An antibody Fv against the MutS mismatch repair protein

The target is MutS, a DNA mismatch repair protein from Eubacteriales, in a sequence that may be only one domain of it. The binder is an antibody Fv. Every structure and every change in binding described here is a structure prediction model's reading of the interface, computed and never measured.

Target: MLQNPRKTTVEINLHGLTTADAKRKLEQFLSRLPASVTEVIVIHGYHGGQALGNMVRQRLKHPRIRAKILCLNPGETRLLLSPPARPHSK
Starting design, VH then VL: VH: QVQLLESGAELARPGASVKLSCKASGYSSTNYEMQWVRQRPGQGLEWIGAIIPLSGSARYSQKFKGKATLTADTSSSTASMQLSSLASEDSAVYYCARNDGTRDYWGQGTSVTVSS VL: DIQMTQSPSSLSASLGGKVTITCKANQDISGYLAWYQHKPGKGPRLLIYYTSNLKSGISSRFSGSGSGRDYSFSISNLEPEDAATYYCLQIDSPPSTFGGGTKLEIK

Co-folded model of the target and the binder:
């Protein structure tokens, strides 16, 4: 359900999660996003060093991710998204 | 290692437009957000807006919507800001800035003077 | 837009002393607050991000704390080069907004 049909940027907060849980949560989140969403703000913070940030920037892979953008805020990363793949089962 | 070089000082009349540029040199990556900030004489810093050069996606503070237009050209590693309908209150030093995950980088500032 | 109220607007202190500057947001910004130093003729310099994290290469004489809407920034063992204007910047919600600034003089 879209809360605002003009909304093309969404957020996800990973604070407090282990790297494994955060990766899983973010992958599931990306897989469920509508095609209209073109950008995700990933809030990962700087807890215990840069473990979450490193996971997002260096290890996370997903078909929707077009690019990973470093922001002025080092506790977040922006993901530019490509359109979701069309299901072949049609 | 990244250096941000801003365009030179501008003198303008009220109602005119100017276009400021900010060119990155050194180790270049296009996966950064470029931000713009100004400081009017005797005033504090004001955040104007930011652009992601790779997508062209820009966002602005409410005060600068309609005043500032951000663009970027990744092939020349240049971000630009056009200021329209200049007024005396737009006289300021304008900075561009970006972050590479460990350091922030700021341009040297571009002075814009609007005088009748 | 989130409003940031920074206090004091100016401050005078002695070498070797300690100063504290505060910023208050008009809504919860969840620690997404940075502190900048700005000297005339130079671009601003990031000192602290996400409330309390020292940027690489910045002296541990600088510190930050806070949560919710209320944040503090301190400089200990003041040195002459600390004379500058200091700003908080909230980066929680677009548009990012600066506090009004604090001009620090070292006497």

Binder residues carry the prefix H: or L: and are counted straight along each chain; residues without a prefix belong to the target. The site joins strand residues, among them E39, I69, R78 and L80, to loops holding Y46 and the stretch from L70 to G75. In the starting model the heavy chain covers the strands: H:I52 lies on I69, R78 and L80, H:L54 and H:S55 meet L80, and H:E33 pairs with R78 by charge and with L70 backbone to backbone. The light chain covers the loops, with L:Y32 on H15 and N73, L:Y49 on Y46 and P74, and L:I91 on N73.

The H:S55L + L:Y49I variant's affinity probably sinks below that of the start, which remains the best design so far. H:S55, in CDR-H2, sits against L80, and L:Y49, a framework residue, lies on Y46 and P74. The model does not place the variant reliably, so its new contacts cannot be read. Isoleucine gives up an aromatic ring at L:49, which may contribute, but the two edits are not separated.

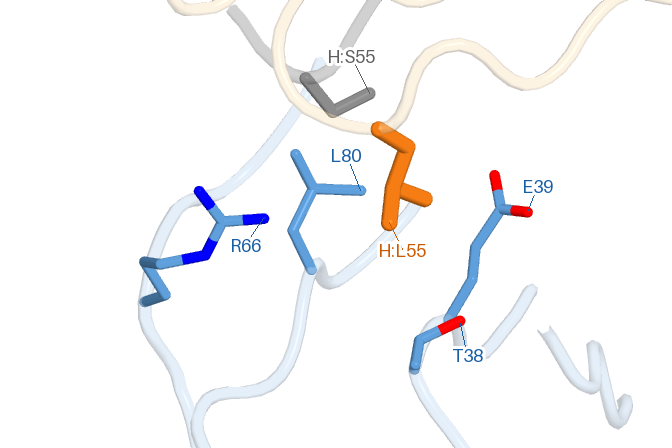
H:S55L near T38, E39, R66 and L80, with the old side chain gray, the new one orange and the target blue. Each close-up shows one of several predicted models, with close polar atoms joined by dashes; the description keeps to bonds found in a majority of the models.

Given L:P94K, the model would expect binding that is improved, and the edit is carried forward. This CDR-L3 position has no steady target contact before or after. Elsewhere the backbone pairing of H:N31 with L70 and the salt bridge from H:E33 to R78 both disappear, so the contacts do not explain the gain.

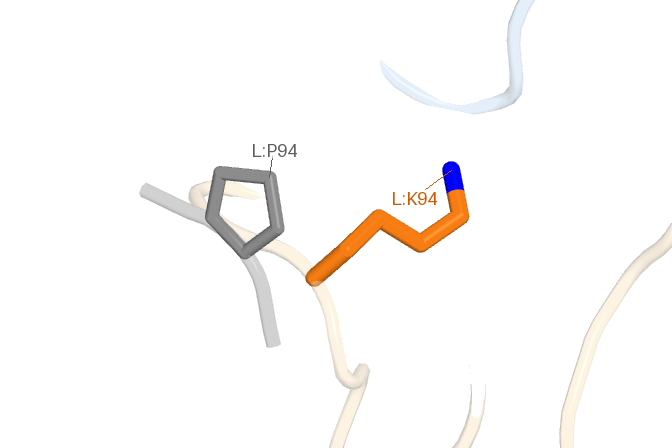
L:P94K, with no target residue close enough to be drawn.

Under the L:Y50N variant, interaction with the target is predicted to be disfavoured, and the edit is dropped. L:Y50, in CDR-L2, rests on Y46 and H47. Asparagine has no confident placement here. It is smaller and lacks the ring, which probably leaves these two aromatic neighbours poorly covered.

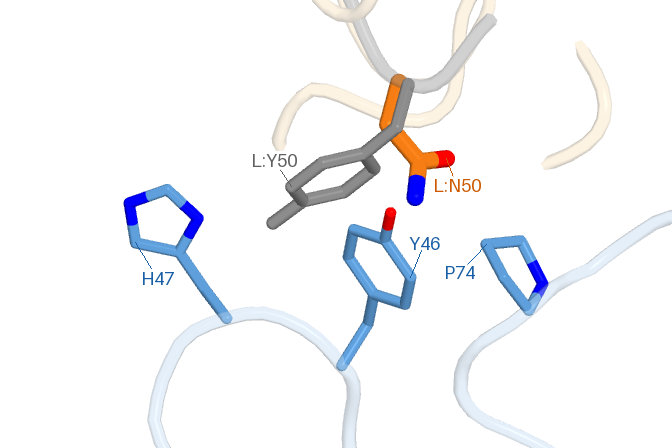
L:Y50N laid onto the earlier design's pose, near Y46, H47 and P74.

The H:Y32H + H:R59L + H:G101N + L:I91L variant is predicted to be no different from the best design so far in binding, and none of it is kept. H:H32 now meets L70, H:N101 meets P74, and H:L59 touches nothing steadily, though it removes a positive charge close to R78. L:L91 stays on L72 and N73 and adds a backbone H-bond to N73. L:K94 gains a salt bridge with E76, while H:I52 loses L80 and L:N53 loses its H-bond to Y46. Gains and losses may simply offset each other.

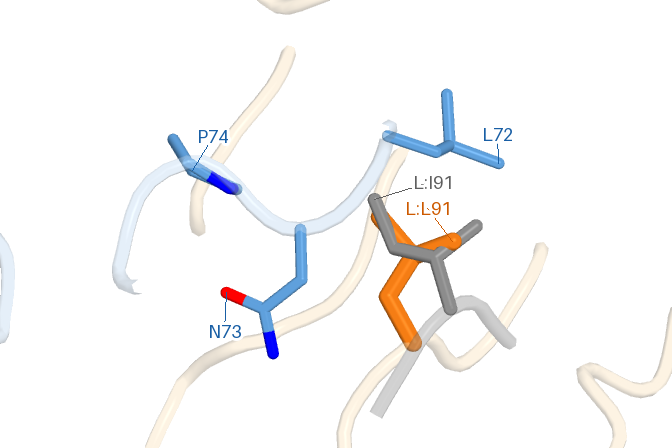
L:I91L near L72, N73 and P74.

The H:E33T + H:L54P variant's affinity probably sinks far below the running best, so both edits are dropped. H:E33, in CDR-H1, lies only lightly against I69, L70 and L72, while H:L54, in CDR-H2, covers L80 and makes a backbone H-bond to R66. The model offers no dependable pose for the pair. Proline constrains the backbone just where the backbone is in use, a plausible cause, but threonine also removes a negative charge and the shares are unknown.

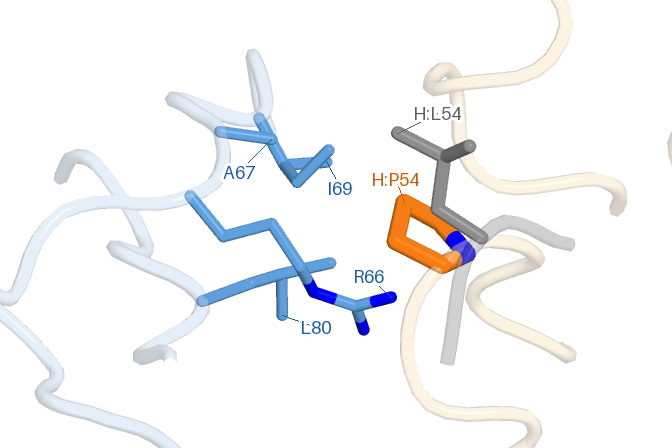
H:L54P laid onto the earlier design's pose, near R66, A67, I69 and L80.

Given H:N31D + L:I91S, the model would expect binding that is greatly improved, and both edits join L:P94K in the best design so far. H:D31, in CDR-H1, stays on I69. L:S91, in CDR-L3, keeps L72 and N73 and adds a backbone H-bond to N73. Around them H:E33 reaches C71, L:L89 reaches L72 and L:K94 pairs with E76, while H:I52 leaves R78 and L:Y50 leaves H47. A new negative charge facing a site rich in arginine and lysine may help, but the two edits cannot be credited separately.

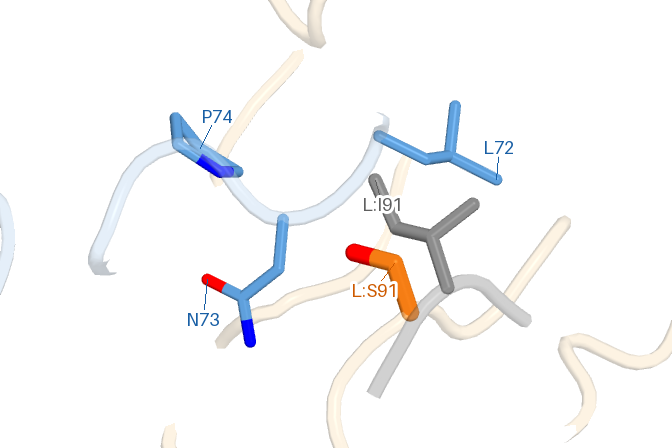
L:I91S near L72, N73 and P74.

Under the L:S91Y variant, interaction with the target is predicted to be strongly disfavoured, and L:S91 stays. The serine sits against L72 and N73 with its backbone H-bond to N73; the tyrosine cannot be placed with confidence. Its much larger side chain probably does not fit the space that serine fills.

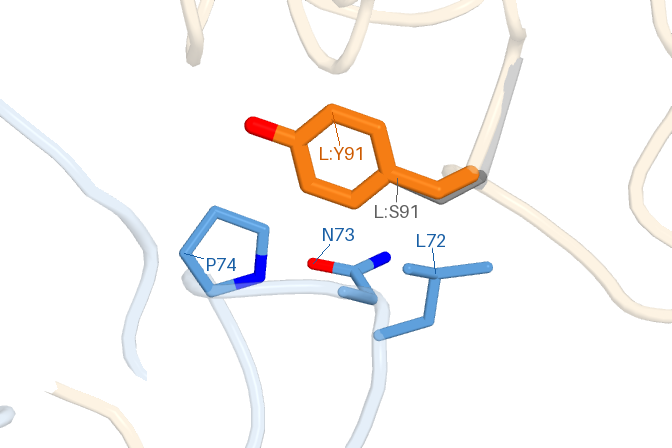
L:S91Y laid onto the earlier design's pose, near L72, N73 and P74.

The H:R103S variant is predicted to be a stronger binder than the running best, and the edit is carried forward. Neither arginine nor serine at this CDR-H3 position has a steady target contact. The visible changes are in CDR-H1, where H:D31 and H:E33 now pair backbone to backbone with L70, and H:Y32 settles on the same leucine. Removing a positive charge may suit this basic site, though no direct contact shows it.

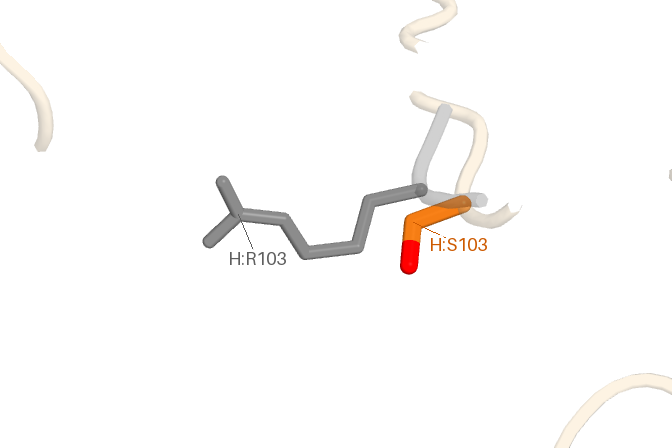
H:R103S, with no target residue close enough to be drawn.

The L:Y32W variant's affinity probably sinks far below the running best, and the edit is dropped. L:Y32, in CDR-L1, lies on N73, P74 and G75. Tryptophan is aromatic too, but the model finds no trustworthy pose for it; its extra bulk is the likeliest problem.

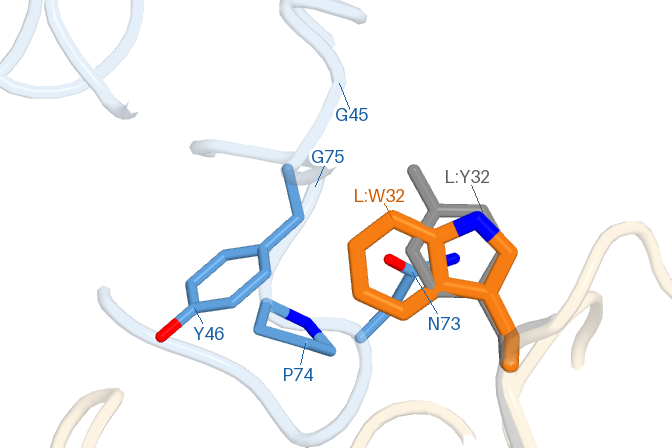
L:Y32W laid onto the earlier design's pose, near G45, Y46, N73, P74 and G75.

Given H:I52Q, the model would expect binding that is severely diminished, and isoleucine stays. H:I52, in CDR-H2, presses on I69, a contact between two hydrophobic side chains. Glutamine has no reliable placement, and its polar amide is probably a poor match for that surface.

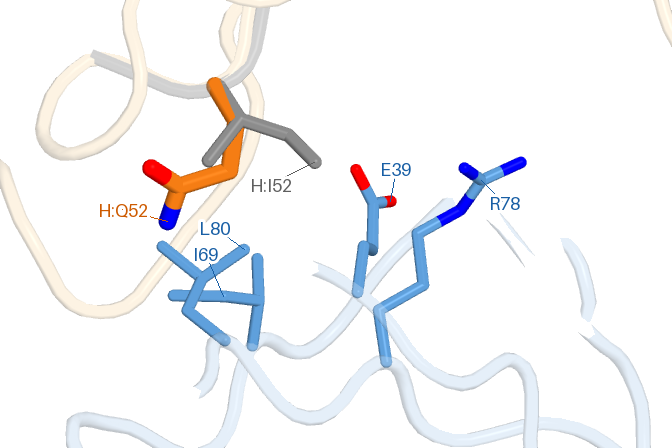
H:I52Q laid onto the earlier design's pose, near E39, I69, R78 and L80.

Under the H:S28T variant, interaction with the target is predicted to be unaffected, and the edit is not adopted. This CDR-H1 position makes no steady contact with either residue. Both are small and polar, which fits the lack of change.

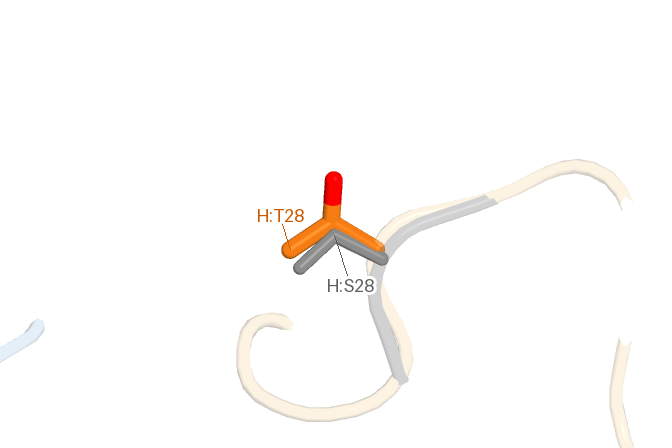
H:S28T, with no target residue close enough to be drawn.

The H:S55Y variant is predicted to be a far weaker binder than the running best, and serine stays. H:S55 touches only L80, whereas tyrosine keeps L80, adds K7, T38 and E39, and forms an H-bond to T38. The longer contact list does not explain the loss. Perhaps a large side chain disturbs the fit here.

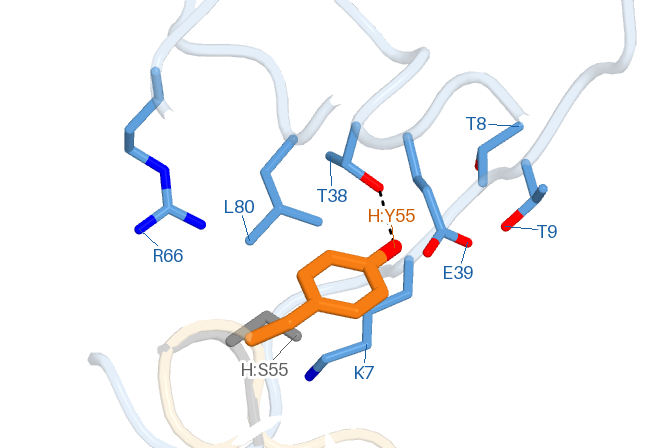
H:S55Y near K7, T8, T9, T38, E39, R66 and L80.

The H:S28T + L:Y32P + L:Y49F + L:P95S variant's affinity probably rises above the running best, and all four edits are carried forward. H:T28 and L:S95 have no steady contact. L:P32 keeps N73 but gives up P74 and G75, and L:F49 stays on Y46. L:S91 loses L72 and its H-bond to N73, while H:Q35 gains L72, H:I52 gains L80 and H:N99 pairs backbone to backbone with L72. Since H:S28T alone is predicted to change nothing, the gain probably comes from the other edits or from the combination.

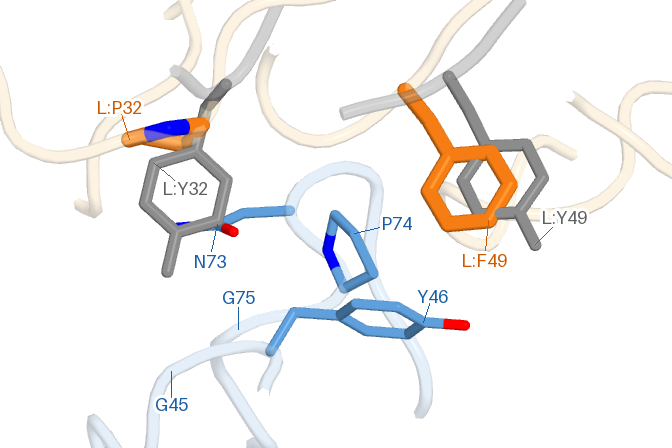
L:Y32P and L:Y49F near G45, Y46, N73, P74 and G75.

Given H:R59E, the model would expect binding that is unaltered, and the edit is not adopted. H:R59, in CDR-H2, lies on R78 despite the like charge. Glutamate forms a salt bridge with K7 instead, and H:S57 also gains an H-bond to K7. L:S91 regains L72 and its H-bond to N73, but H:Q35 and H:N99 lose L72 and H:I52 loses L80. The better charge match may be cancelled by those losses.

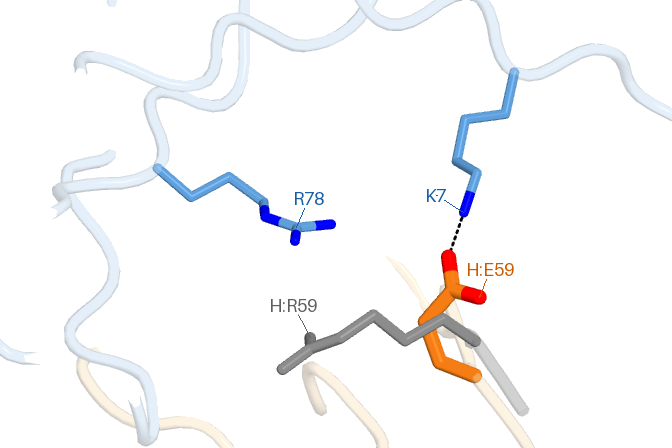
H:R59E near K7 and R78.

Under the H:G101E variant, interaction with the target is predicted to be disfavoured, and glycine stays. H:G101, in CDR-H3, pairs backbone to backbone with L72. Glutamate instead lies on Y46 and P74 and forms a salt bridge with R57, while H:E33 gains one with R78. Against that, the L72 pairings of both H:101 and H:N99 vanish, as does the H-bond from H:E33 to the backbone of L72. The new charge pairs probably do not repay that loss.

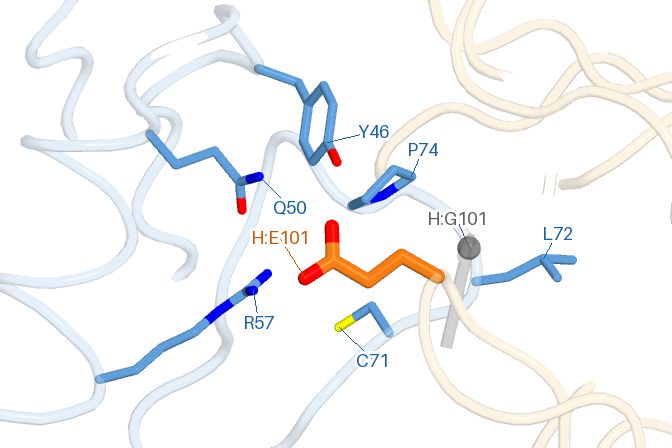
H:G101E near Y46, Q50, R57, C71, L72 and P74.

The H:Q35M + H:R59D variant is predicted to be a weaker binder than the running best, and neither edit is kept. H:Q35, in CDR-H1, rests on L72, but methionine only grazes it. H:D59 forms salt bridges with K7 and R78, yet H:N99 loses its pairing with L72 and H:D100 leaves L70. Because H:R59E alone is predicted to be neutral, H:Q35M may be the costly part, though this pair cannot prove it.

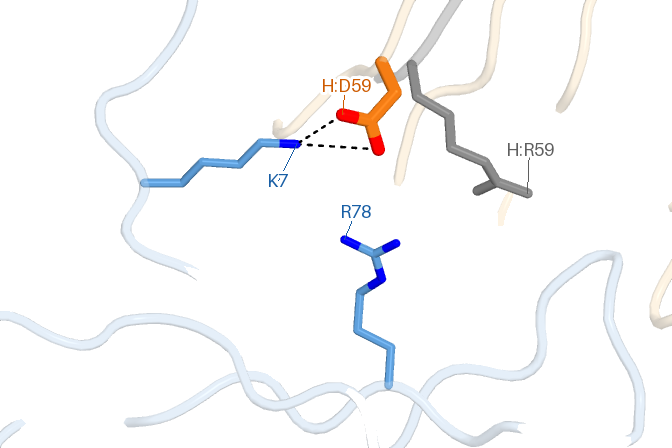
H:R59D near K7 and R78.

The overall best is therefore the design carrying H:S28T, H:N31D, H:R103S, L:Y32P, L:Y49F, L:I91S, L:P94K and L:P95S, predicted to bind far better than the start.

Final design, VH then VL: VH: QVQLLESGAELARPGASVKLSCKASGYTSTDYEMQWVRQRPGQGLEWIGAIIPLSGSARYSQKFKGKATLTADTSSSTASMQLSSLASEDSAVYYCARNDGTSDYWGQGTSVTVSS VL: DIQMTQSPSSLSASLGGKVTITCKANQDISGPLAWYQHKPGKGPRLLIFYTSNLKSGISSRFSGSGSGRDYSFSISNLEPEDAATYYCLQSDSKSSTFGGGTKLEIK

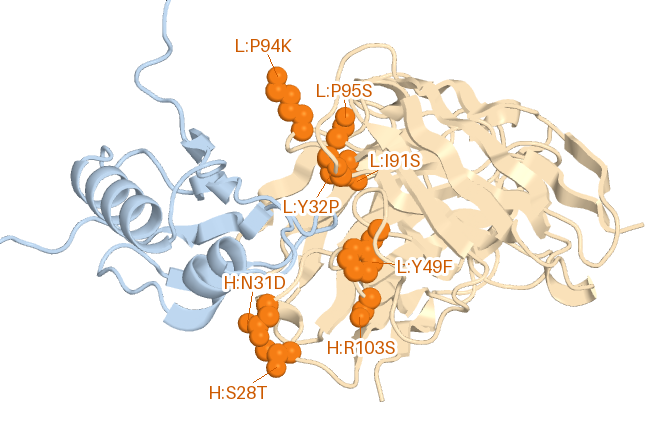
The whole final complex, target pale blue and binder pale orange, with the side chains that differ from the start as orange spheres.

For this target, the predictions favor a heavy chain that holds the strands with hydrophobic side chains and the L70 to L72 stretch with its backbone. H:52 should stay hydrophobic against I69 and L80. H:55 should stay small: tyrosine fares badly alone, and leucine does so in a pair. H:54 is best left as leucine, over L80 and with its backbone H-bonded to R66, though proline was tried only alongside another edit. H:101 favors glycine over glutamate; asparagine appears only in a neutral group. Acidic residues at H:31 and H:33 seem to suit the basic site, but neither was tested alone. At H:59, glutamate is predicted to be no better than arginine, so fixing an apparent charge clash is not a sure gain.

On the light chain, the predictions favor an aromatic residue at L:50 and probably at L:49, both facing Y46. L:91, beside N73, wants a small side chain and not tyrosine. L:32 should avoid tryptophan, while proline is acceptable within the final combination. Lysine at L:94 and serine at H:103 are each favored without a steady contact of their own, a reminder that positions outside the direct contacts deserve testing too. Above all, the predictions advise against bulk where the fit is close and polar groups against I69, and they show that a longer contact list need not mean stronger predicted binding.